This is a 65-residue minibinder against a superoxide dismutase family protein from Eubacteriales.

Target sequence: MLRVIHEMPAAHAVIRGSETFETIQGNVYFYEVYNGTILVGEIFGIPDEVEKESGGFLGFHIHEGGSCTGSPEEAFAFAGGHLNPEKEPHPKHQGDLPPLLSHRGIAWMEVYTGRFYPEDVIGKTIIIHDCPDDFRTQPSGGSGRKIACGEIEGWEKS

Starting binder: DSLEEILYRFGKFLYKKYGGAYSPDYYEDDEEFKRQLLQRLELMRERMPELFMEKFEEFLEDENQ

The two are predicted to dock like this:
């Protein structure tokens, strides 16, 4: 279907679950293509209850903050809001993405976006939520809790 | 109805119920939206066939009401 034309990704995020969702782990890869990015994610350890409650569709967004750290009151608080330099409403934020598909504890997605090149998101974070993104409700589409996060880094360091 | 027309309605059902498909407002025009939606549904069918069939059965039940 979508084919990656680069030999290596341009950026990468290691995904880890919050303390409450410690089983979640995985990777998101960002491949530079003509006019944008192909983004490929594969995540393991999604709890059965998250899949059942979401119907298998998990909110998935790039956030403006560069840190997956948070506070006791809010996991990943320092990731901030969705990446949105143009001040658009959801779902037109530059960081708004199609949801992850989750089944039998494995979540996956492959998507093309013309909204950014991989280098534009290096230094930001990517976050998985426990509910579907309704693509209407501000500011996050009613996506629920942040359950996993990854800091986006340039691939040349690996 | 063609397969493409059925799959397009299925994708809109997923969007309405689960937010799982693309919003039409995400894309610049309706043809790009339709193409991307169909590509994602085909990929869902290939990579997650059991999830695809479960949701497609829900869609068919909804359409028969």

Every structure and every effect described here was computed from models of the interface; nothing was measured at the bench.

## Mutant 1: Y18L and R47H

Both substitutions sat on binder helices. Y18, on helix 1, packed against target G55 and F57, while R47, on helix 2, lay against target W108. The double mutant was predicted to be harmful, so the starting design remained the running best. The model found no reliable placement for either new side chain. Leucine is greasy but not aromatic, which may suit F57 less well than tyrosine, though the pair can't be separated here.

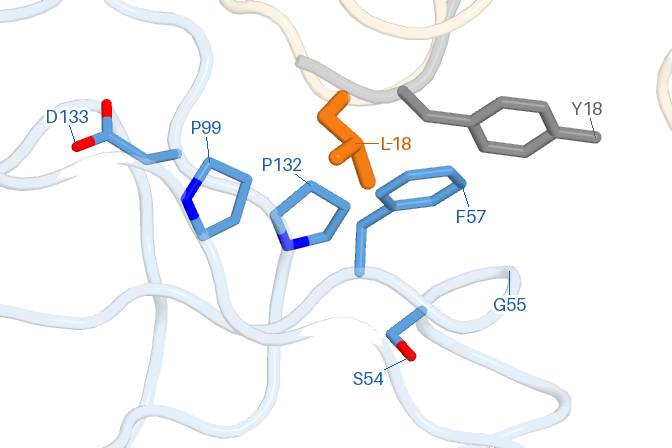
Y18L laid onto the earlier design's pose, with the old tyrosine in gray, the new leucine in orange and target residues including G55, F57 and P132 in blue. Only one of the repeated predictions is pictured each time, with dashes for its possible hydrogen bonds; the text follows the consensus of the predictions, so the two can differ.

## Mutant 2: Y18V and Q36F

Position 18 changed again, this time to valine, alongside Q36F on helix 2. Q36 had made only slight contact with target Y112; Y18 still covered G55 and F57. By the model, this mutant was less likely to bind, and it was not kept. Neither new residue was placed with confidence. Valine is much smaller than tyrosine and has no ring, a plausible cost beside F57, but Q36F may share the blame.

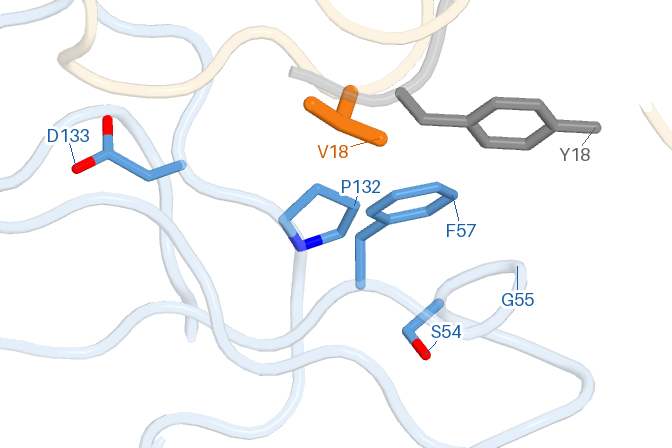
Y18V laid onto the earlier design's pose, with target S54, G55, F57, P132 and D133 shown.

## Mutant 3: A21H and M48Q

A21, in a binder loop, just brushed target F135. M48, in the loop before helix 3, was far busier, packing against target L101, S102, H103 and W108. Predicted affinity was lower for the double mutant, and the starting design stayed in front. No dependable pose emerged for H21 or Q48. Glutamine is about as long as methionine but polar, so it probably gave up some hydrophobic contact with L101 and W108. A21H was not tested separately.

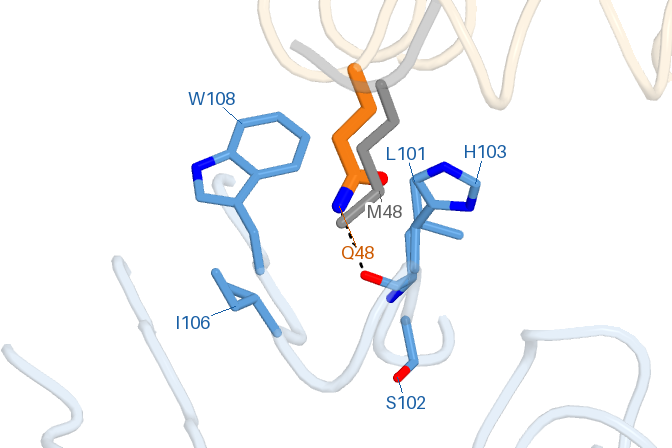
M48Q beside target L101, S102, H103, I106 and W108.

## Mutant 4: L14A and Y26F

L14 on helix 1 packed against target F57. Y26, in the loop after that helix, lay against target R115 and also hydrogen-bonded to it through its own backbone. The combination was expected to be a weaker binder and was dropped. The new residues had no trustworthy placement. Trimming leucine to alanine removes hydrophobic bulk near F57, which is one likely cost. Y26F removes only a hydroxyl, and the starting contacts don't show what that hydroxyl was worth.

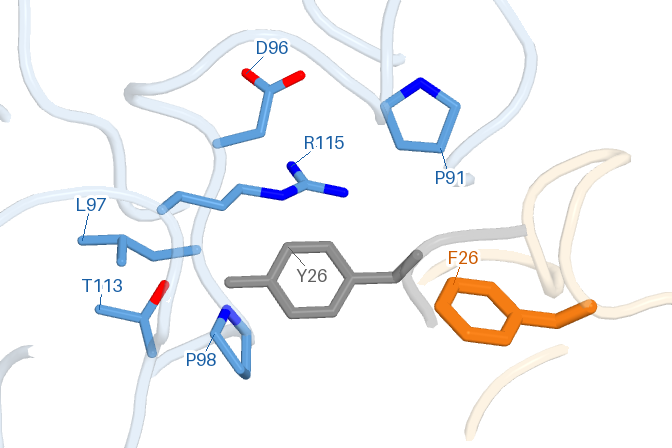
Y26F laid onto the earlier design's pose, near target residues including P98, T113 and R115.

## Mutant 5: L51F

This was a single substitution on helix 3, where L51 packed against target H103. It was predicted to be helpful, a plain gain, and L51F was carried forward as part of the new running best. The phenylalanine reached more of the target than leucine had, packing against G56, F57 and L101 as well as H103. The likely reason is its larger, aromatic side chain, which can cover more of this mostly nonpolar patch.

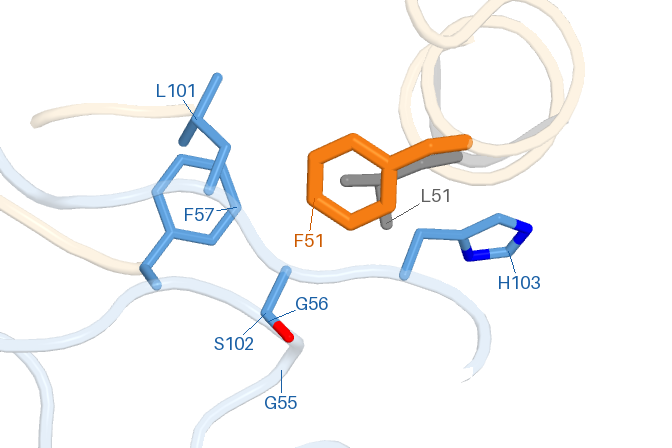
L51F with target G55, G56, F57, L101, S102 and H103.

## Mutant 6: D25T and M48Y

From here the background contained F51. D25, in a binder loop, packed against target K92, and M48 still covered target L101, S102 and H103. Together the two substitutions were predicted to be harmless, with no real change, so the running best was left as it was. T25 made light contacts with P91, K92 and F135. Y48 packed against L101, H103 and W108, and its side chain hydrogen-bonded to the backbone of I106. Tyrosine seems able to replace methionine's contacts with a different but comparable set.

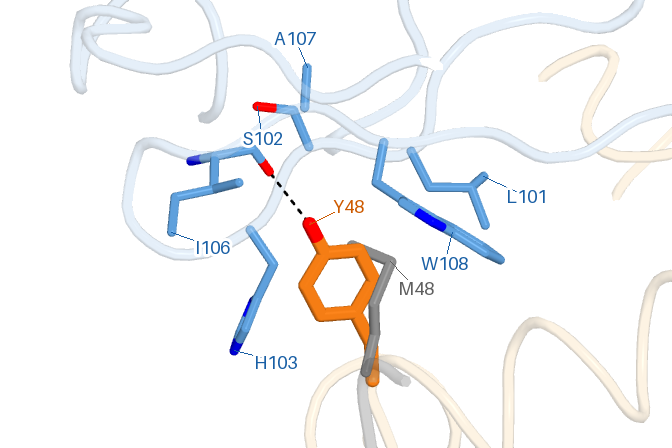
M48Y among target L101, S102, H103, I106, A107 and W108.

## Mutant 7: S23E and R40V

S23, a loop residue, had slight contact with target P91. R40, on helix 2, touched target P98, P99 and V111 lightly. The mutant was expected to be a much weaker binder, and the running best did not change. Neither replacement could be placed with confidence. Valine loses arginine's length, charge and hydrogen-bonding ability, while glutamate adds a negative charge at position 23. Either could have hurt, and this mutant doesn't say which.

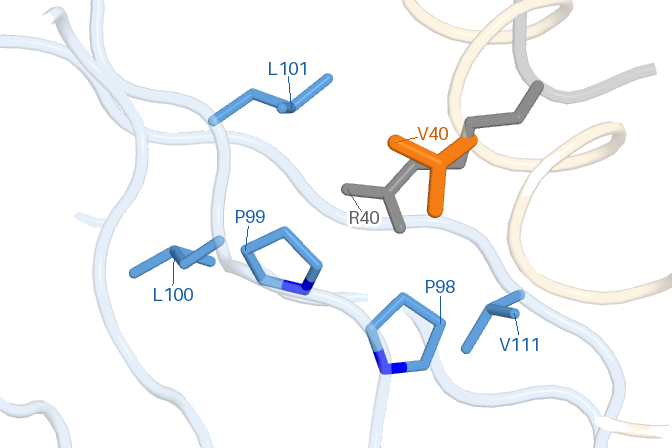
R40V with target P98, P99, L100, L101 and V111.

## Mutant 8: M48L

Here M48 was changed alone, against the same target trio of L101, S102 and H103. The model made this mutant less likely to bind, and methionine was retained. L48 had no well-defined pose. Since leucine is also hydrophobic, greasiness alone can't account for the loss. Methionine's longer, more flexible chain may matter, but the contacts don't settle it.

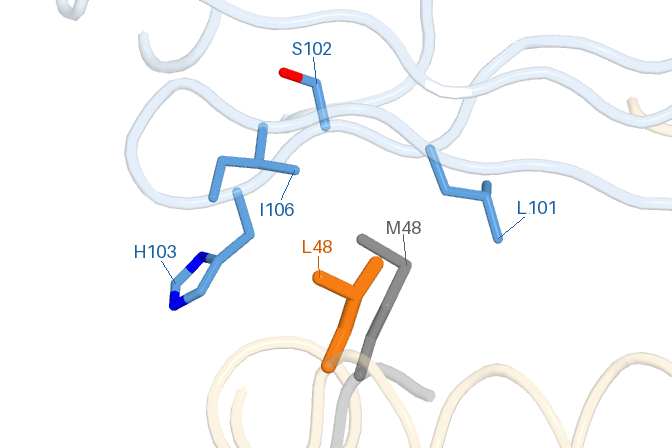
M48L beside target L101, S102, H103 and I106.

## Mutant 9: S23D

S23 was revisited on its own; in the running best it made only light contact with target P91. Predicted affinity was lower with aspartate, so serine stayed. Curiously, D23 formed a new salt bridge with target R136. A gained charge pair would normally look favorable, and the listed contacts don't explain why the mutant ranked lower.

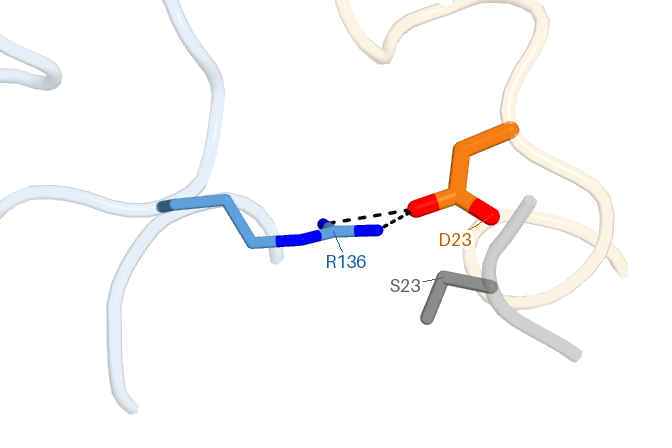
S23D near target R136, with the old binder laid onto the new pose.

## Mutant 10: Y18R and D25E

Y18 still packed against target G55 and F57, and D25 against target K92. Replacing them with arginine and glutamate was predicted to be strongly harmful, and the mutant was discarded. The model was unsure where either new side chain belonged. D25E keeps the negative charge near K92, whereas Y18R puts a charged, non-aromatic chain beside F57. That makes Y18R the likelier problem, though not a proven one.

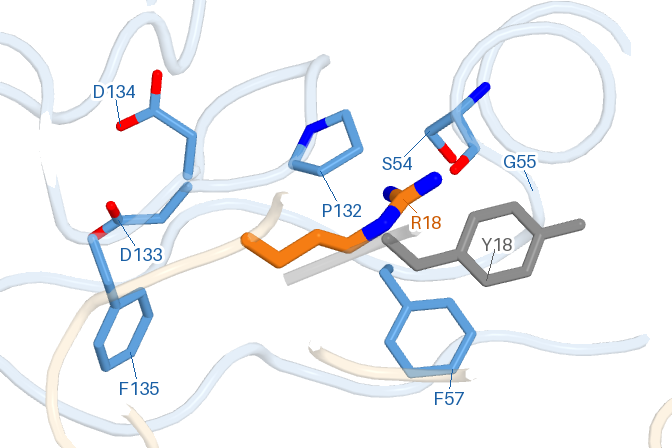
Y18R laid onto the earlier design's pose, near target residues including G55, F57, D133 and F135.

## Mutant 11: R40W

This mutant tested position 40 alone, where arginine had light contacts with target P98, P99 and V111. The substitution was predicted to be harmless, about level with the running best, which kept its arginine. W40 packed against target F57 and L101 instead. A large aromatic ring probably made up in hydrophobic contact for what the arginine had provided.

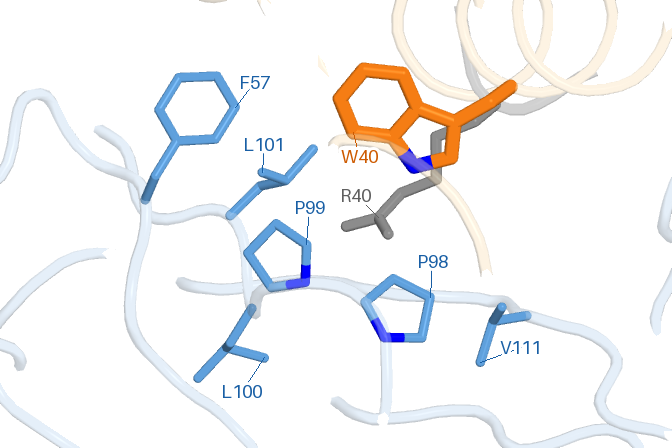
R40W with target F57, P98, P99, L100, L101 and V111.

## Mutant 12: F51I

The phenylalanine at position 51, which packed against target G56, F57, L101 and H103, was replaced with isoleucine. By the model, this mutant was far less likely to bind, so F51 was kept. I51 had no reliable placement. Isoleucine is hydrophobic but smaller and not aromatic, which suggests that grease alone is not enough here.

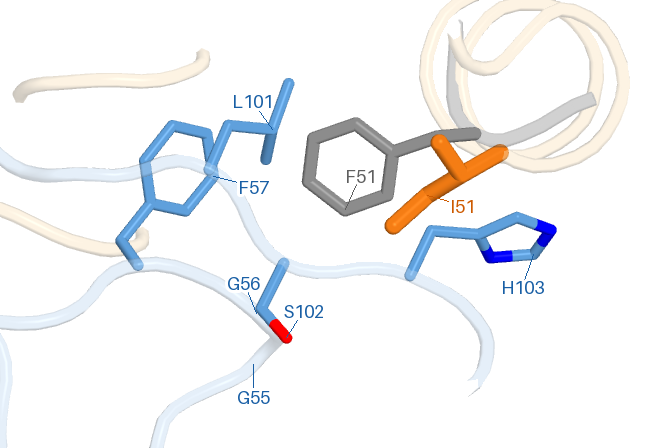
F51I with target G55, G56, F57, L101, S102 and H103.

## Mutant 13: Y18M and E50D

Y18 held its usual place against target G55 and F57. On helix 3, E50 formed a salt bridge with target R104. The double mutant was expected to be a much weaker binder, and neither substitution was adopted. Both new residues lacked a confident position. Methionine has no ring to set against F57, and aspartate keeps the charge on a shorter chain, so both contacts may have suffered.

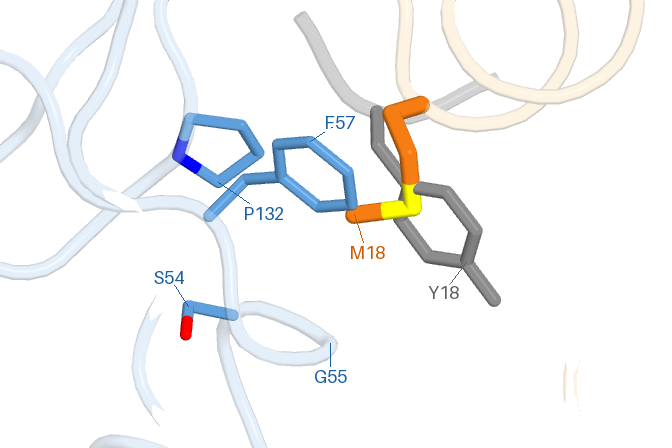
Y18M near target S54, G55, F57 and P132.

## Mutant 14: A21T and K55W

A21 had no lasting target contact in the running best. K55, on helix 3, packed against target F57, and its side chain hydrogen-bonded to the backbone of G55. This pair was predicted to be severely harmful and was set aside. The new side chains could not be placed reliably. Tryptophan gives up lysine's charge and long, flexible chain, a reasonable suspect, but A21T was never isolated.

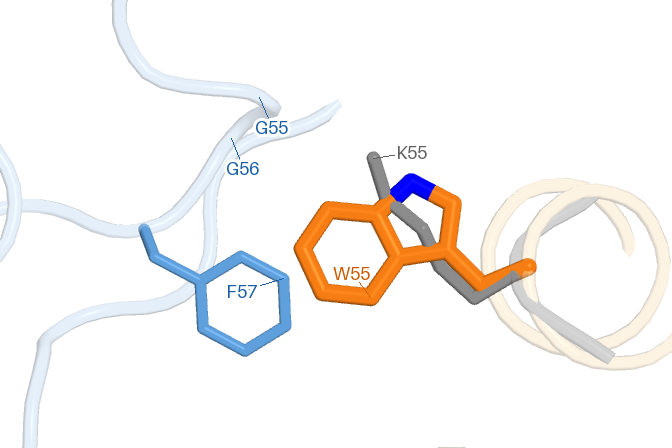
K55W laid onto the earlier design's pose, with target G55, G56 and F57.

## Mutant 15: F51S

Position 51 changed once more, from phenylalanine, with its contacts to target G56, F57, L101 and H103, to serine. Predicted affinity was far lower, and F51 remained. The model gave S51 no dependable pose. A small, polar side chain can't supply the broad hydrophobic contact that phenylalanine did.

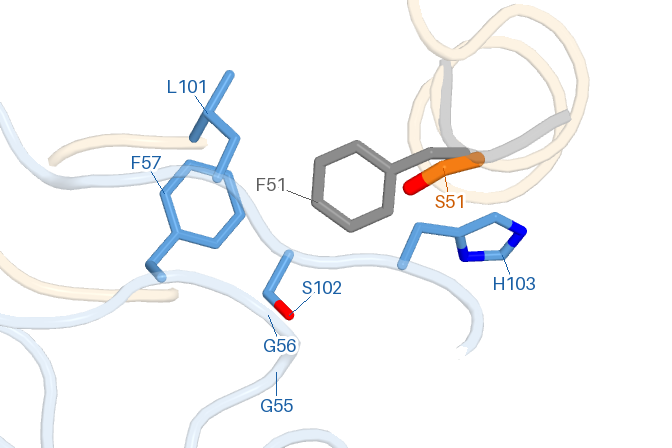
F51S laid onto the earlier design's pose, with target residues including G56, F57, L101 and H103.

## Mutant 16: L43E

L43, on helix 2, packed against target E110. Swapping it alone for glutamate was predicted to be highly harmful, and the running best kept its leucine. E43 was not placed with confidence. The probable reason is simple: a second negative charge was brought up to the target's own glutamate.

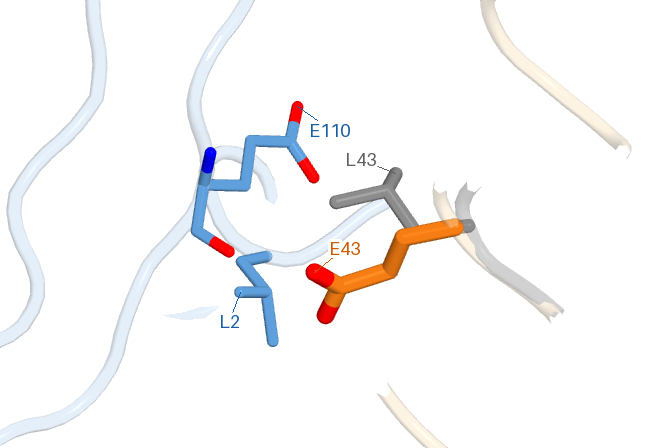
L43E laid onto the earlier design's pose, beside target L2 and E110.

## Mutant 17: D25Q and L43V

D25 packed against target K92 and L43 against target E110. With both replaced, the mutant was expected to be a weaker binder, and neither change was kept. Q25 still packed against K92, while V43 made only light contact with W108 and E110. Valine's shorter side chain may therefore be the weak point, although the two substitutions were not separated.

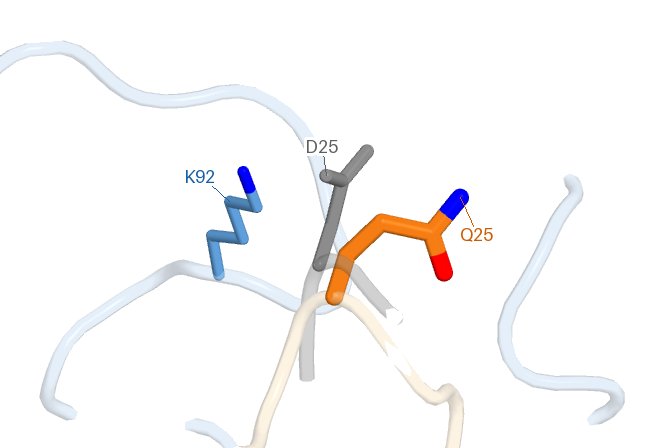
D25Q beside target K92.

## Mutant 18: L43M

Leucine 43, still packed against target E110, was changed alone to methionine. The result was predicted to be neutral, and the running best stood. M43 packed against target L2, W108 and E110. An uncharged, flexible hydrophobic chain of similar size appears to fit here about as well as leucine.

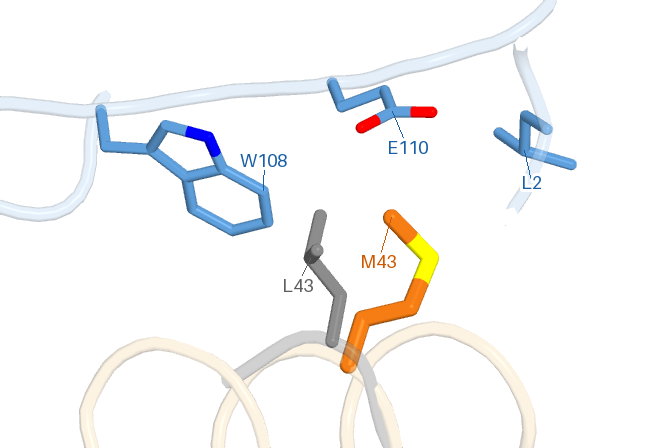
L43M with target L2, W108 and E110.

## Mutant 19: G20F and D25Q

G20, in the loop after helix 1, only grazed target F135, while D25 packed against target K92. Together the substitutions were predicted to be strongly helpful, and both were carried into a new running best. F20 made light contacts with F57, P98, P99 and L101, and Q25 lost its steady contact. Elsewhere, binder Y22 now packed against V111 and hydrogen-bonded to T113. The added aromatic surface may have helped, but the gain belongs to the pair.

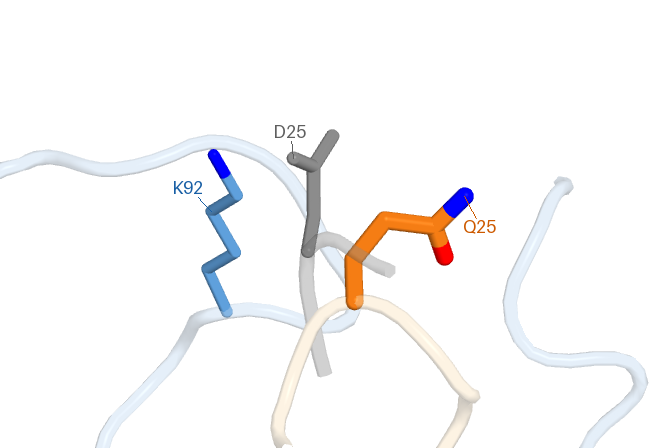
D25Q near target K92.

## The overall best

Mutant 19 finished as the best design, carrying G20F, D25Q and L51F, and it was predicted to be a far stronger binder than the starting design.

Final binder: DSLEEILYRFGKFLYKKYGFAYSPQYYEDDEEFKRQLLQRLELMRERMPEFFMEKFEEFLEDENQ

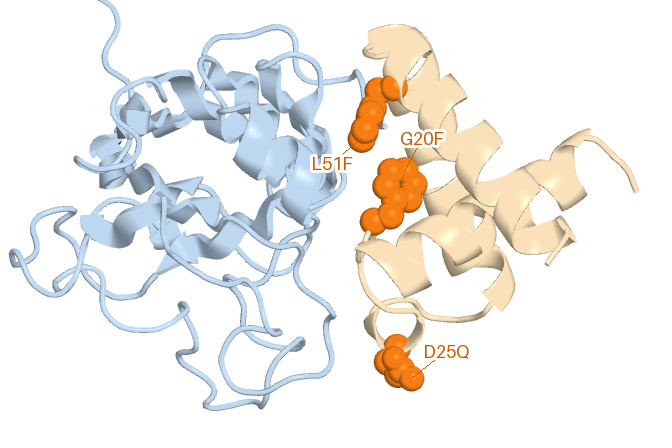
The whole final complex, with the target in pale blue, the binder in pale orange and the side chains that differ from the start as orange spheres.

## What this target wants from a binder

The predictions favor aromatic side chains around target F57, G55 and L101. Position 51 is the clearest case: phenylalanine beat leucine, and isoleucine and serine both lost badly to phenylalanine. Tyrosine at 18 outlasted leucine, valine, arginine and methionine, though each came with a second substitution. Phenylalanine at 20 looks promising, but was tested only with D25Q.

Near target W108 and E110, position 43 wants an uncharged hydrophobic chain. Leucine and methionine were equivalent, glutamate was very poor, and valine looked doubtful. Position 48, facing L101 and H103, favors methionine; tyrosine was tolerated alongside D25T, while leucine was worse.

Arginine or tryptophan can serve at 40. Keeping E50 opposite target R104 and K55 beside G55 and F57 is the safer choice, although their replacements were tested only in pairs. Position 25 seems more forgiving.

What to avoid, on these predictions, is a small or polar residue at 51, a negative charge at 43, and an acid at 23, where even a new salt bridge did not bring a gain.